User: A tryptophan sits among the helices of this site, flanked by leucines and alanines. The target is a Mor transcription activator domain-containing protein from Eikenella, possibly just one domain of it, and the binder is a 92-residue, three-helix minibinder.

Target: MVDKYNELASAIFDAWVRLLVDKGLSEEEAEKLSEEAVDCILDTFSGENIYIPRNISARAAARNRKIYDEFTGYNHDELARKYQITRQRLYGIIRQVRGQILAEKQADLFGTPEQ

Starting binder: SSEREERRERALEALRDLFEEFMRQLQQQREEARENGDEQLERQAQRAIKMASALLGLYEALARAEGEEERKEVLEEFRRMISRMRRFVRSQ

Predicted starting complex, target first:
């Protein structure tokens, strides 16, 4: 069902299903509720002039990488204010990007030669 | 257990990333509609912002819920919100 939706819809469906199953719903019921949530979001934009970029995941990743690149270790409050996020969220983003960079480096060690 | 918790945390962070960018795009469109005097589009964007915020809030509330009673309460609120949203969409 959801695998034909855009990135946002797919991420919402997967996150809700996993959480609902973890909280005790059957997989069938969790999928049904998650589908209803996704459908409500998509229907809100259907027939509307509201635009949702197809590259929303790439935009989010670029923002997180920019936050990481600007982080000096000492400018927590400045970045939190600039990007309108909490310090807790800021630390989470930094940790998330750091993990992505490590994964990229490990892939390079086992990947094909760069061309 | 530990591996399962890590997957859950990654899923939550990914969802927040997408919702934050999604809401930023909606806010930008709302501001553009306001500047252009397009009241219908401004209201549509504001409704979408409220909807996205409410869904993320319910997700986070469920993730933090402890014990069966609190989980049941959050799940019932989820179902009610979905019902309200579906009726709202169908009536536009």
């Amino acid at each position: 069902m959801v695998d034909k939706y855009n990135e946002l819809a797919s991420a919402i469906f997967d996150a809700w299903v996993r959480l609902l199953v973890d909280k005790g719903l059957s997989e069938e019921e969790a999928e049904k509720l998650s589908e209803e949530a996704v459908d409500c979001i998509l229907d809100t934009f259907s027939g509307e002039n509201i635009y949702i970029p197809r590259n929303i995941s790439a935009r989010a990743a670029a923002r997180n990488r920019k936050i990481y690149d600007e982080f000096t270790g000492y400018n927590h409050d400045e970045l939190a204010r600039k990007y309108q996020i909490t310090r807790q969220r800021l630390y989470g983003i930094i940790r998330q990007v750091r993990g992505q960079i490590l994964a990229e480096k490990q892939a390079d060690l086992f990947g094909t030669p760069e061309q | 257990s530990s591996e399962r918790e890590e997957r859950r945390e990654r899923a939550l962070e990914a969802l927040r990333d997408l919702f934050e960018e999604f809401m930023r795009q909606l806010q930008q469109q709302r501001e553009e509609a306001r500047e252009n005097g397009d009241e219908q589009l401004e209201r549509q964007a504001q409704r979408a912002i409220k909807m996205a915020s409410a869904l993320l809030g319910l997700y986070e509330a469920l993730a933090r819920a402890e014990g069966e009673e609190e989980r049941k309460e959050v799940l019932e609120e989820f179902r009610r919100m979905i019902s309200r949203m579906r009726r709202f969409v169908r009536s536009q």

What are the answers based on?

Reply: All structures and binding effects here are computed, and none is measured. Each design is compared with the template, the best design so far.

User: What does F78E do to the starting binder?

Reply: Predicted affinity is about the same. Phe78, in the binder's third helix, packs against the target's tryptophan, Trp16, and against Leu33 and Ala37. Glutamate gives up the latter two but still touches Trp16 and hydrogen-bonds to it, which may offset the lost packing. The template is unchanged.

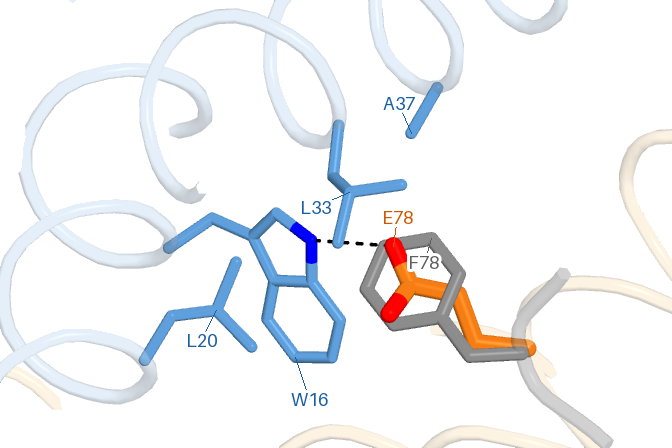
F78E beside target Trp16, Leu20, Leu33 and Ala37, with the old side chain gray, the new one orange and target residues blue. Throughout, dashed lines are the polar contacts of just the one model drawn; the description keeps to bonds found in a majority of the models.

User: How about E21S?

Reply: It is expected to reduce affinity. Glu21, in the binder's first helix, lies against target Ile56, Arg59 and Ala60. Serine has less reach, but this design has no reliable pose to show whether that is the cause. It is set aside.

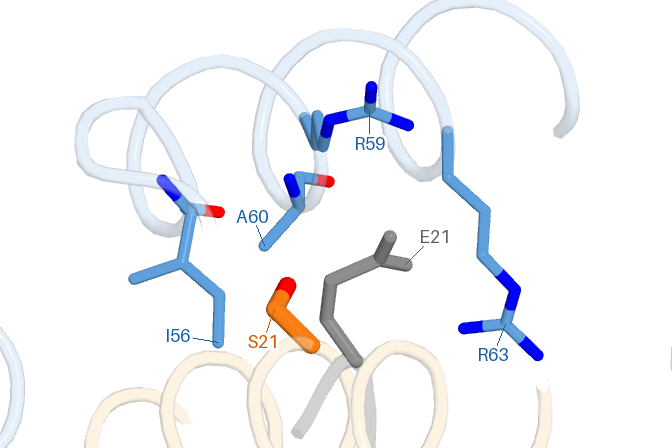
E21S overlaid on the template's pose, near target Ile56, Arg59, Ala60 and Arg63.

User: And A11H/Q44R/A45L together?

Reply: Predicted affinity is higher. Binder Ala11, in the first helix, has no steady contact, whereas histidine packs against target Arg18 and hydrogen-bonds to it. In the second helix, Gln44 rests on target Glu48, and its replacement, arginine, hydrogen-bonds to the backbone of target Thr44. Leu45 packs against target Ile50, which alanine only grazes. Binder Glu13 also gains a salt bridge to target Arg95.

Longer side chains seem to reach more of the surface, though no one substitution can take the credit. This becomes the template.

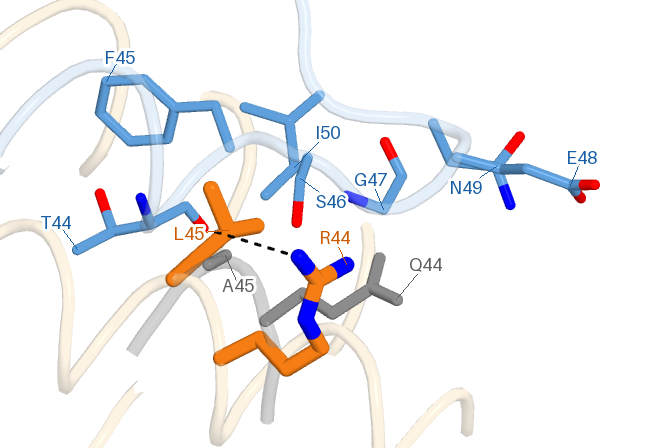
Q44R and A45L near target Thr44, Phe45, Glu48 and Ile50.

User: What happens with L26Q?

Reply: Predicted affinity is much lower, and the binder's placement becomes uncertain. Leu26, in its first helix, packs against target Phe45. Glutamine is similar in size, but its amide is costly to bury without hydrogen-bond partners, so this ring probably prefers a nonpolar neighbor. Leucine stays.

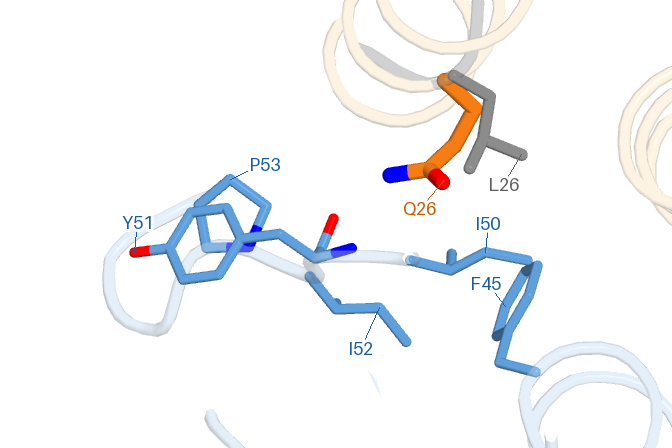
L26Q overlaid on the template's pose, near target Phe45, Ile50 and Pro53.

User: What about D17E?

Reply: It is expected to reduce affinity sharply. Asp17, in the binder's first helix, hydrogen-bonds to target Asn64 and Gln96 and forms a salt bridge with Arg89. Glutamate keeps the charge but adds a carbon, which could misalign those bonds. With no dependable pose, that remains a guess. Aspartate is kept.

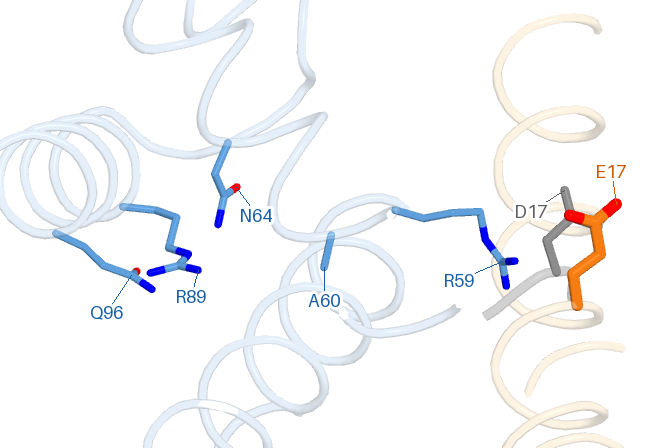
D17E near target Asn64, Arg89 and Gln96.

User: How does L26G/L62I compare?

Reply: Predicted affinity is lower, and the pose is unresolved. Glycine removes the binder side chain that meets target Phe45, and it tends to loosen helices. Leu62, in the binder's second helix, packs against target Leu19, Leu20 and Lys23, where isoleucine's earlier branch may fit differently. Either substitution could be responsible, and neither is kept.

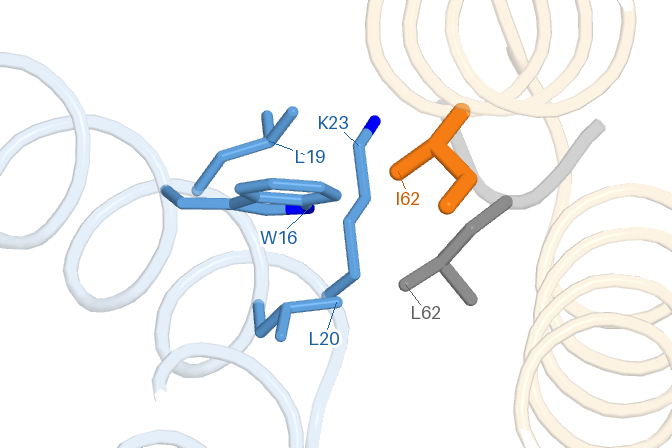
L62I near target Trp16, Leu19, Leu20 and Lys23.

User: And L62R alone?

Reply: It is expected to reduce affinity greatly. No convincing pose emerges, but arginine would bring a positive charge against the target's two leucines and close to its positive Lys23. Binder Leu62 plausibly suits this spot because it covers nonpolar surface without adding charge. The template stands.

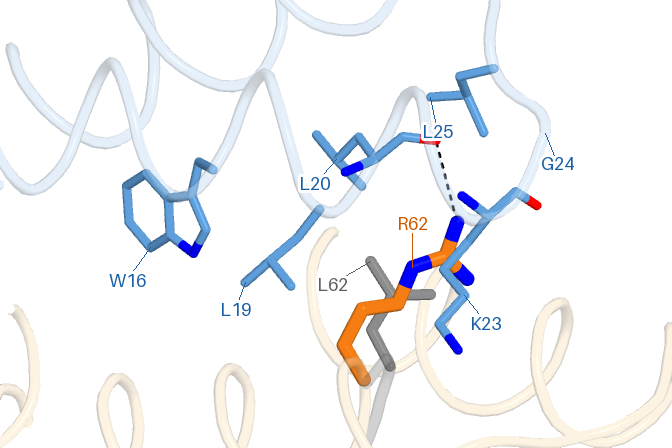
L62R near target Leu19, Leu20, Lys23 and Leu25.

User: What does Y59K/R79Q/R86F give?

Reply: Much lower predicted affinity, with no settled pose. Tyr59, in the binder's second helix, covers target Ala15, Trp16 and Leu19. In the third helix, Arg79 lies against target Leu33, while Arg86 only brushes Glu36 and Cys40. Trading a ring for a charged lysine on a nonpolar patch is a plausible cause, but the three effects cannot be separated. All are dropped.

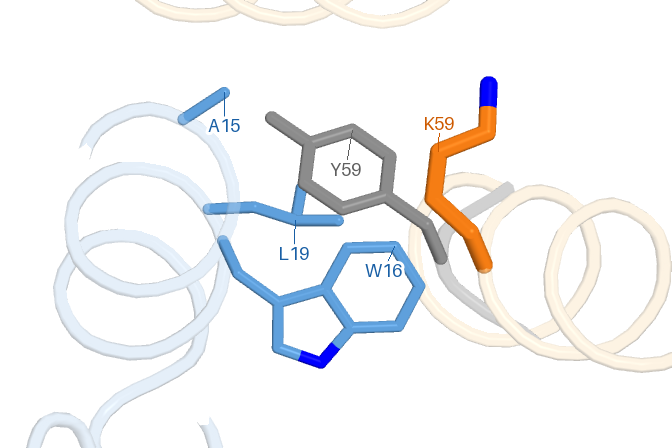
Y59K beside target Ala15, Trp16 and Leu19.

User: How does E21P fare?

Reply: It is expected to enhance affinity. Binder Glu21's packing on target Ile56, Arg59 and Ala60 shrinks to a faint touch of Ile56. Elsewhere, binder His11 gains packing on target Leu19 and a hydrogen bond to Asp22. Binder Leu18 takes over from Leu15 on target Ile12, and binder Arg8 no longer sits close to the like charge of target Lys23, although the salt bridge from binder Glu13 is lost.

Proline can bend a helix, so it may reseat this one against the target. Simply shortening the side chain is an unlikely explanation, since serine lowers predicted affinity. This design is the new template.

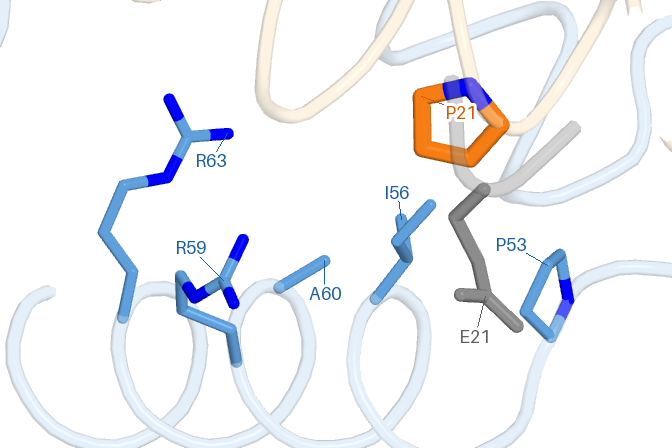
E21P near target Pro53, Ile56, Arg59 and Ala60.

User: What about D17F/F22W?

Reply: Predicted affinity is far lower. In this template, binder Asp17 only skims target Arg59, and phenylalanine finds no steady partner. Binder Phe22, also in the first helix, packs against target Leu8 and Ile41. Tryptophan keeps Ile41 but exchanges Leu8 for Phe45, and binder Ile82 loses contact with target Glu36. The larger ring may shift the binder, though D17F could also contribute. Neither is retained.

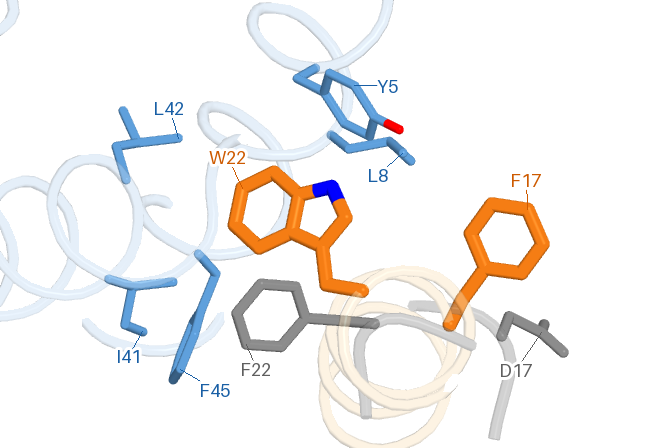
F22W and D17F, with the old binder overlaid on the new pose and target Leu8, Ile41 and Phe45 drawn.

User: And A48M/A63Y?

Reply: The pair is expected to reduce affinity substantially. Both alanines belong to the binder's second helix: Ala48 sits against target Thr44 and Phe45, and Ala63 lightly touches Leu19 and Lys23. Bulkier side chains could hold the helix away from the target, but there is no trustworthy pose to confirm crowding at either position. Both alanines stay.

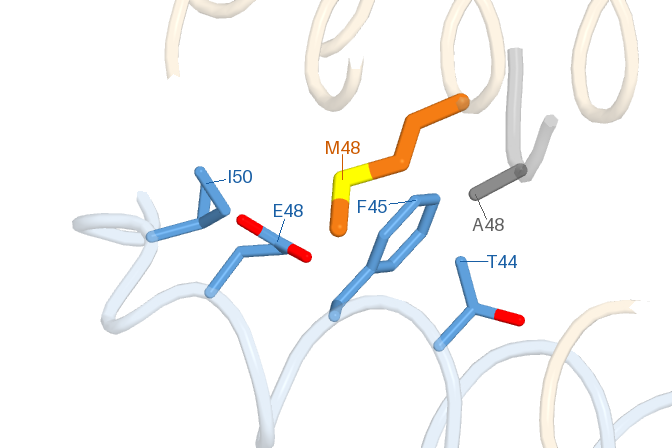
A48M near target Thr44, Phe45, Glu48 and Ile50.

User: What is the outcome for H11A/Y59F/I82T?

Reply: Predicted affinity is much lower, and the pose is uncertain. Alanine cannot reproduce binder His11's packing on target Arg18 and Leu19 or its hydrogen bond to Asp22. Phenylalanine keeps binder Tyr59's ring but loses the hydroxyl. Threonine is smaller and more polar than Ile82, which packs against target Glu36 and Ala37 from the binder's third helix. Several small losses may add up, and the design is not kept.

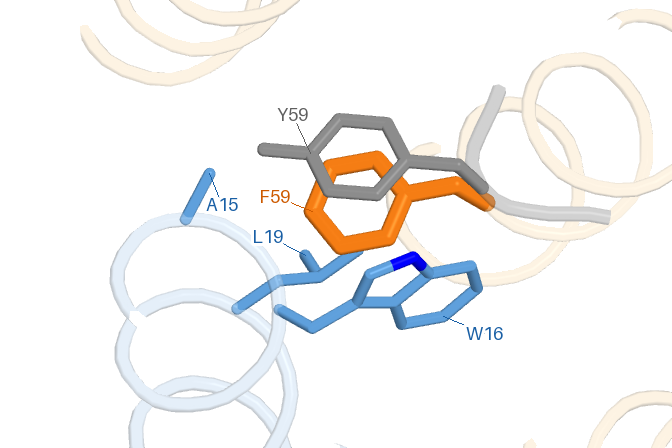
Y59F overlaid on the template's pose, beside target Ala15, Trp16 and Leu19.

User: What does L62P do?

Reply: It is expected to reduce affinity markedly, leaving no clear pose. Binder Leu62 packs against target Leu19 and Lys23, and its backbone hydrogen-bonds to Lys23. Proline offers less reach and could distort that backbone. Together with the arginine result, this suggests a need for an uncharged, helix-friendly side chain. Leucine remains.

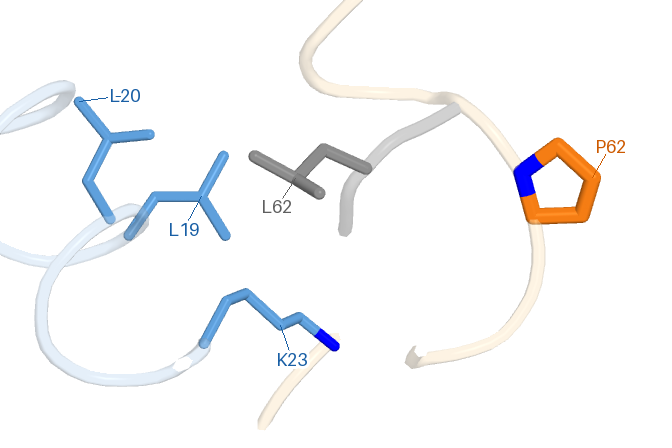
L62P overlaid on the template's pose, near target Leu19, Leu20 and Lys23.

User: How about R71Q/R79E?

Reply: Again predicted affinity is far lower, without a reliable pose. In the binder's third helix, Arg71 packs against target Lys23 and Arg79 against target Leu33. Arginine's long stalk can cover nonpolar surface, and both replacements are shorter. The binder also becomes more negative beside an acidic stretch of the target. Either effect might matter, and both arginines are kept.

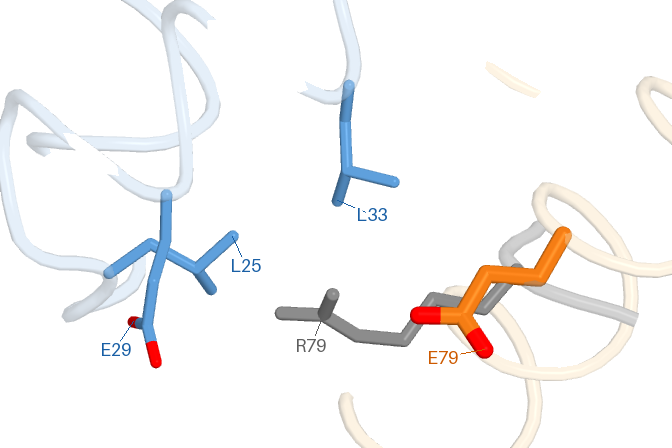
R79E near target Leu25, Glu29 and Leu33.

User: And L18V/F78L?

Reply: Predicted affinity is higher. In the binder's first helix, Val18 keeps leucine's contacts with target Ala11 and Ile12. Binder Leu78 still packs against target Trp16 and Leu33, but gives up phenylalanine's contacts with Leu20 and Ala37. Binder Ala63 now packs on target Leu19, Ile82 reaches target Leu33, and Gln25 moves from target Pro53 to Leu8.

Smaller nonpolar side chains may let the helices settle closer, although the two contributions are not isolated. This becomes the template.

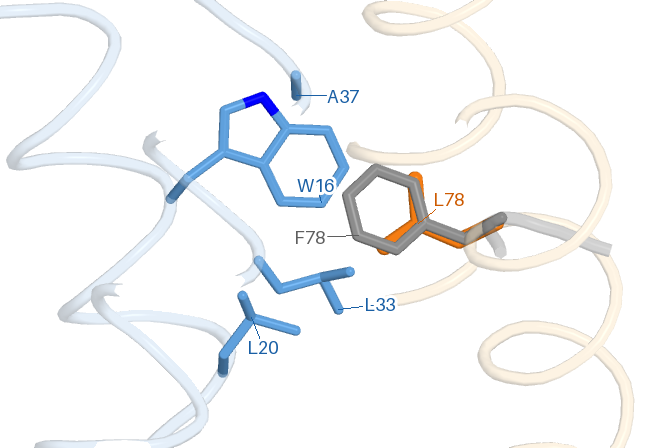
F78L beside target Trp16, Leu20, Leu33 and Ala37.

User: What happens with P21M/L58F/R86E?

Reply: It is expected to reduce affinity heavily, and the binder's position is unclear. Binder Pro21 only grazes target Leu8, as second-helix Leu58 does Trp16, so their contacts explain little. Binder Arg86 now packs against target Glu36 and Cys40 and forms a salt bridge with Glu36. Glutamate would turn that attraction into repulsion, though losing the proline or enlarging Leu58 may matter too. The template is unchanged.

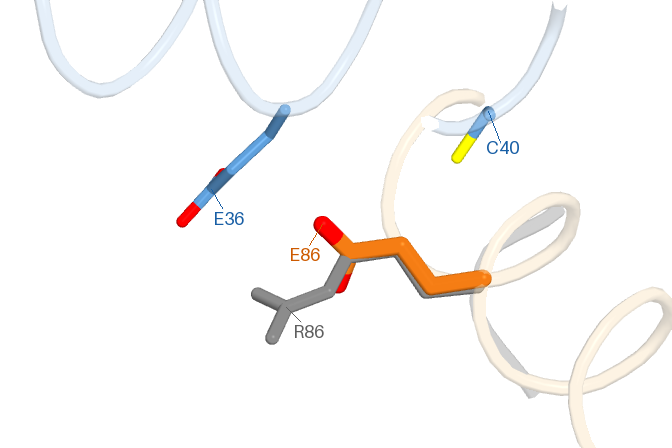
R86E beside target Glu36 and Cys40.

User: What about V18F/P21V/Y59F?

Reply: Predicted affinity is much lower, with no firm pose. Phenylalanine may be too bulky where binder Val18 meets target Ala11 and Ile12. Valine would remove any bend imposed by binder Pro21, and Y59F again deletes the hydroxyl from the ring covering target Ala15, Trp16 and Leu19. Since Y59F never appears alone, that hydroxyl's importance remains open. None is carried forward.

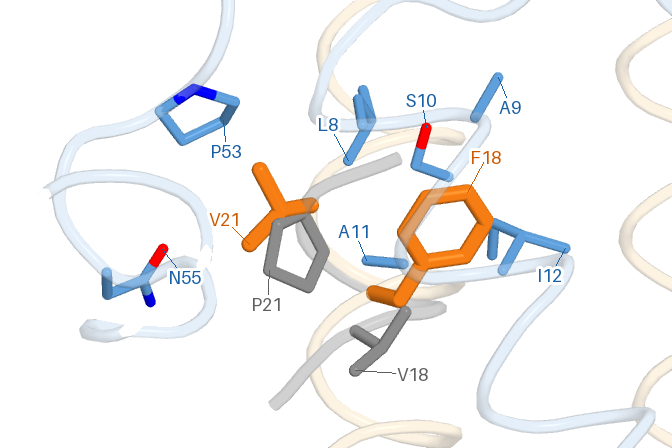
V18F and P21V overlaid on the template's pose, near target Leu8, Ala11 and Ile12.

User: Which design comes out best, and what does this target want?

Reply: The best carries A11H/L18V/E21P/Q44R/A45L/F78L. Its predicted affinity is far higher than the starting binder's, and its interface is modelled with confidence.

Final binder: SSEREERRERHLEALRDVFEPFMRQLQQQREEARENGDEQLERRLQRAIKMASALLGLYEALARAEGEEERKEVLEELRRMISRMRRFVRSQ

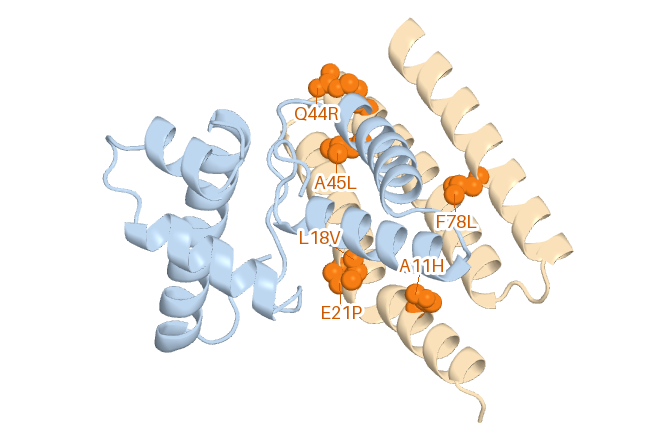
The final complex, with the target pale blue, the binder pale orange and the side chains that differ from the start as orange spheres.

The predictions favor well-fitted nonpolar packing around two target aromatics. Around Trp16, Leu19 and Leu33, the binder places Tyr59, Leu62, Leu78 and Ile82. Against Phe45 it places Leu26, Arg44, Leu45 and a small Ala48, while its Val18 and Phe22 cover target Ile12. The two binder leucines at 26 and 62 have direct support from single substitutions, whereas position 78 tolerates even glutamate.

At the edges, the predictions favor polar partners: binder His11 for target Asp22 and binder Arg86 for target Glu36, with the long Arg71 and Arg79 lying against target Lys23 and Leu33. They also favor keeping binder Asp17 and Pro21, the proline apparently for its effect on shape.

They argue against glutamine at binder position 26 and arginine or proline at 62. More tentatively, because those substitutions come in groups, they disfavor extra bulk at 18, 22, 48 and 63, and acidic residues at 79 and 86.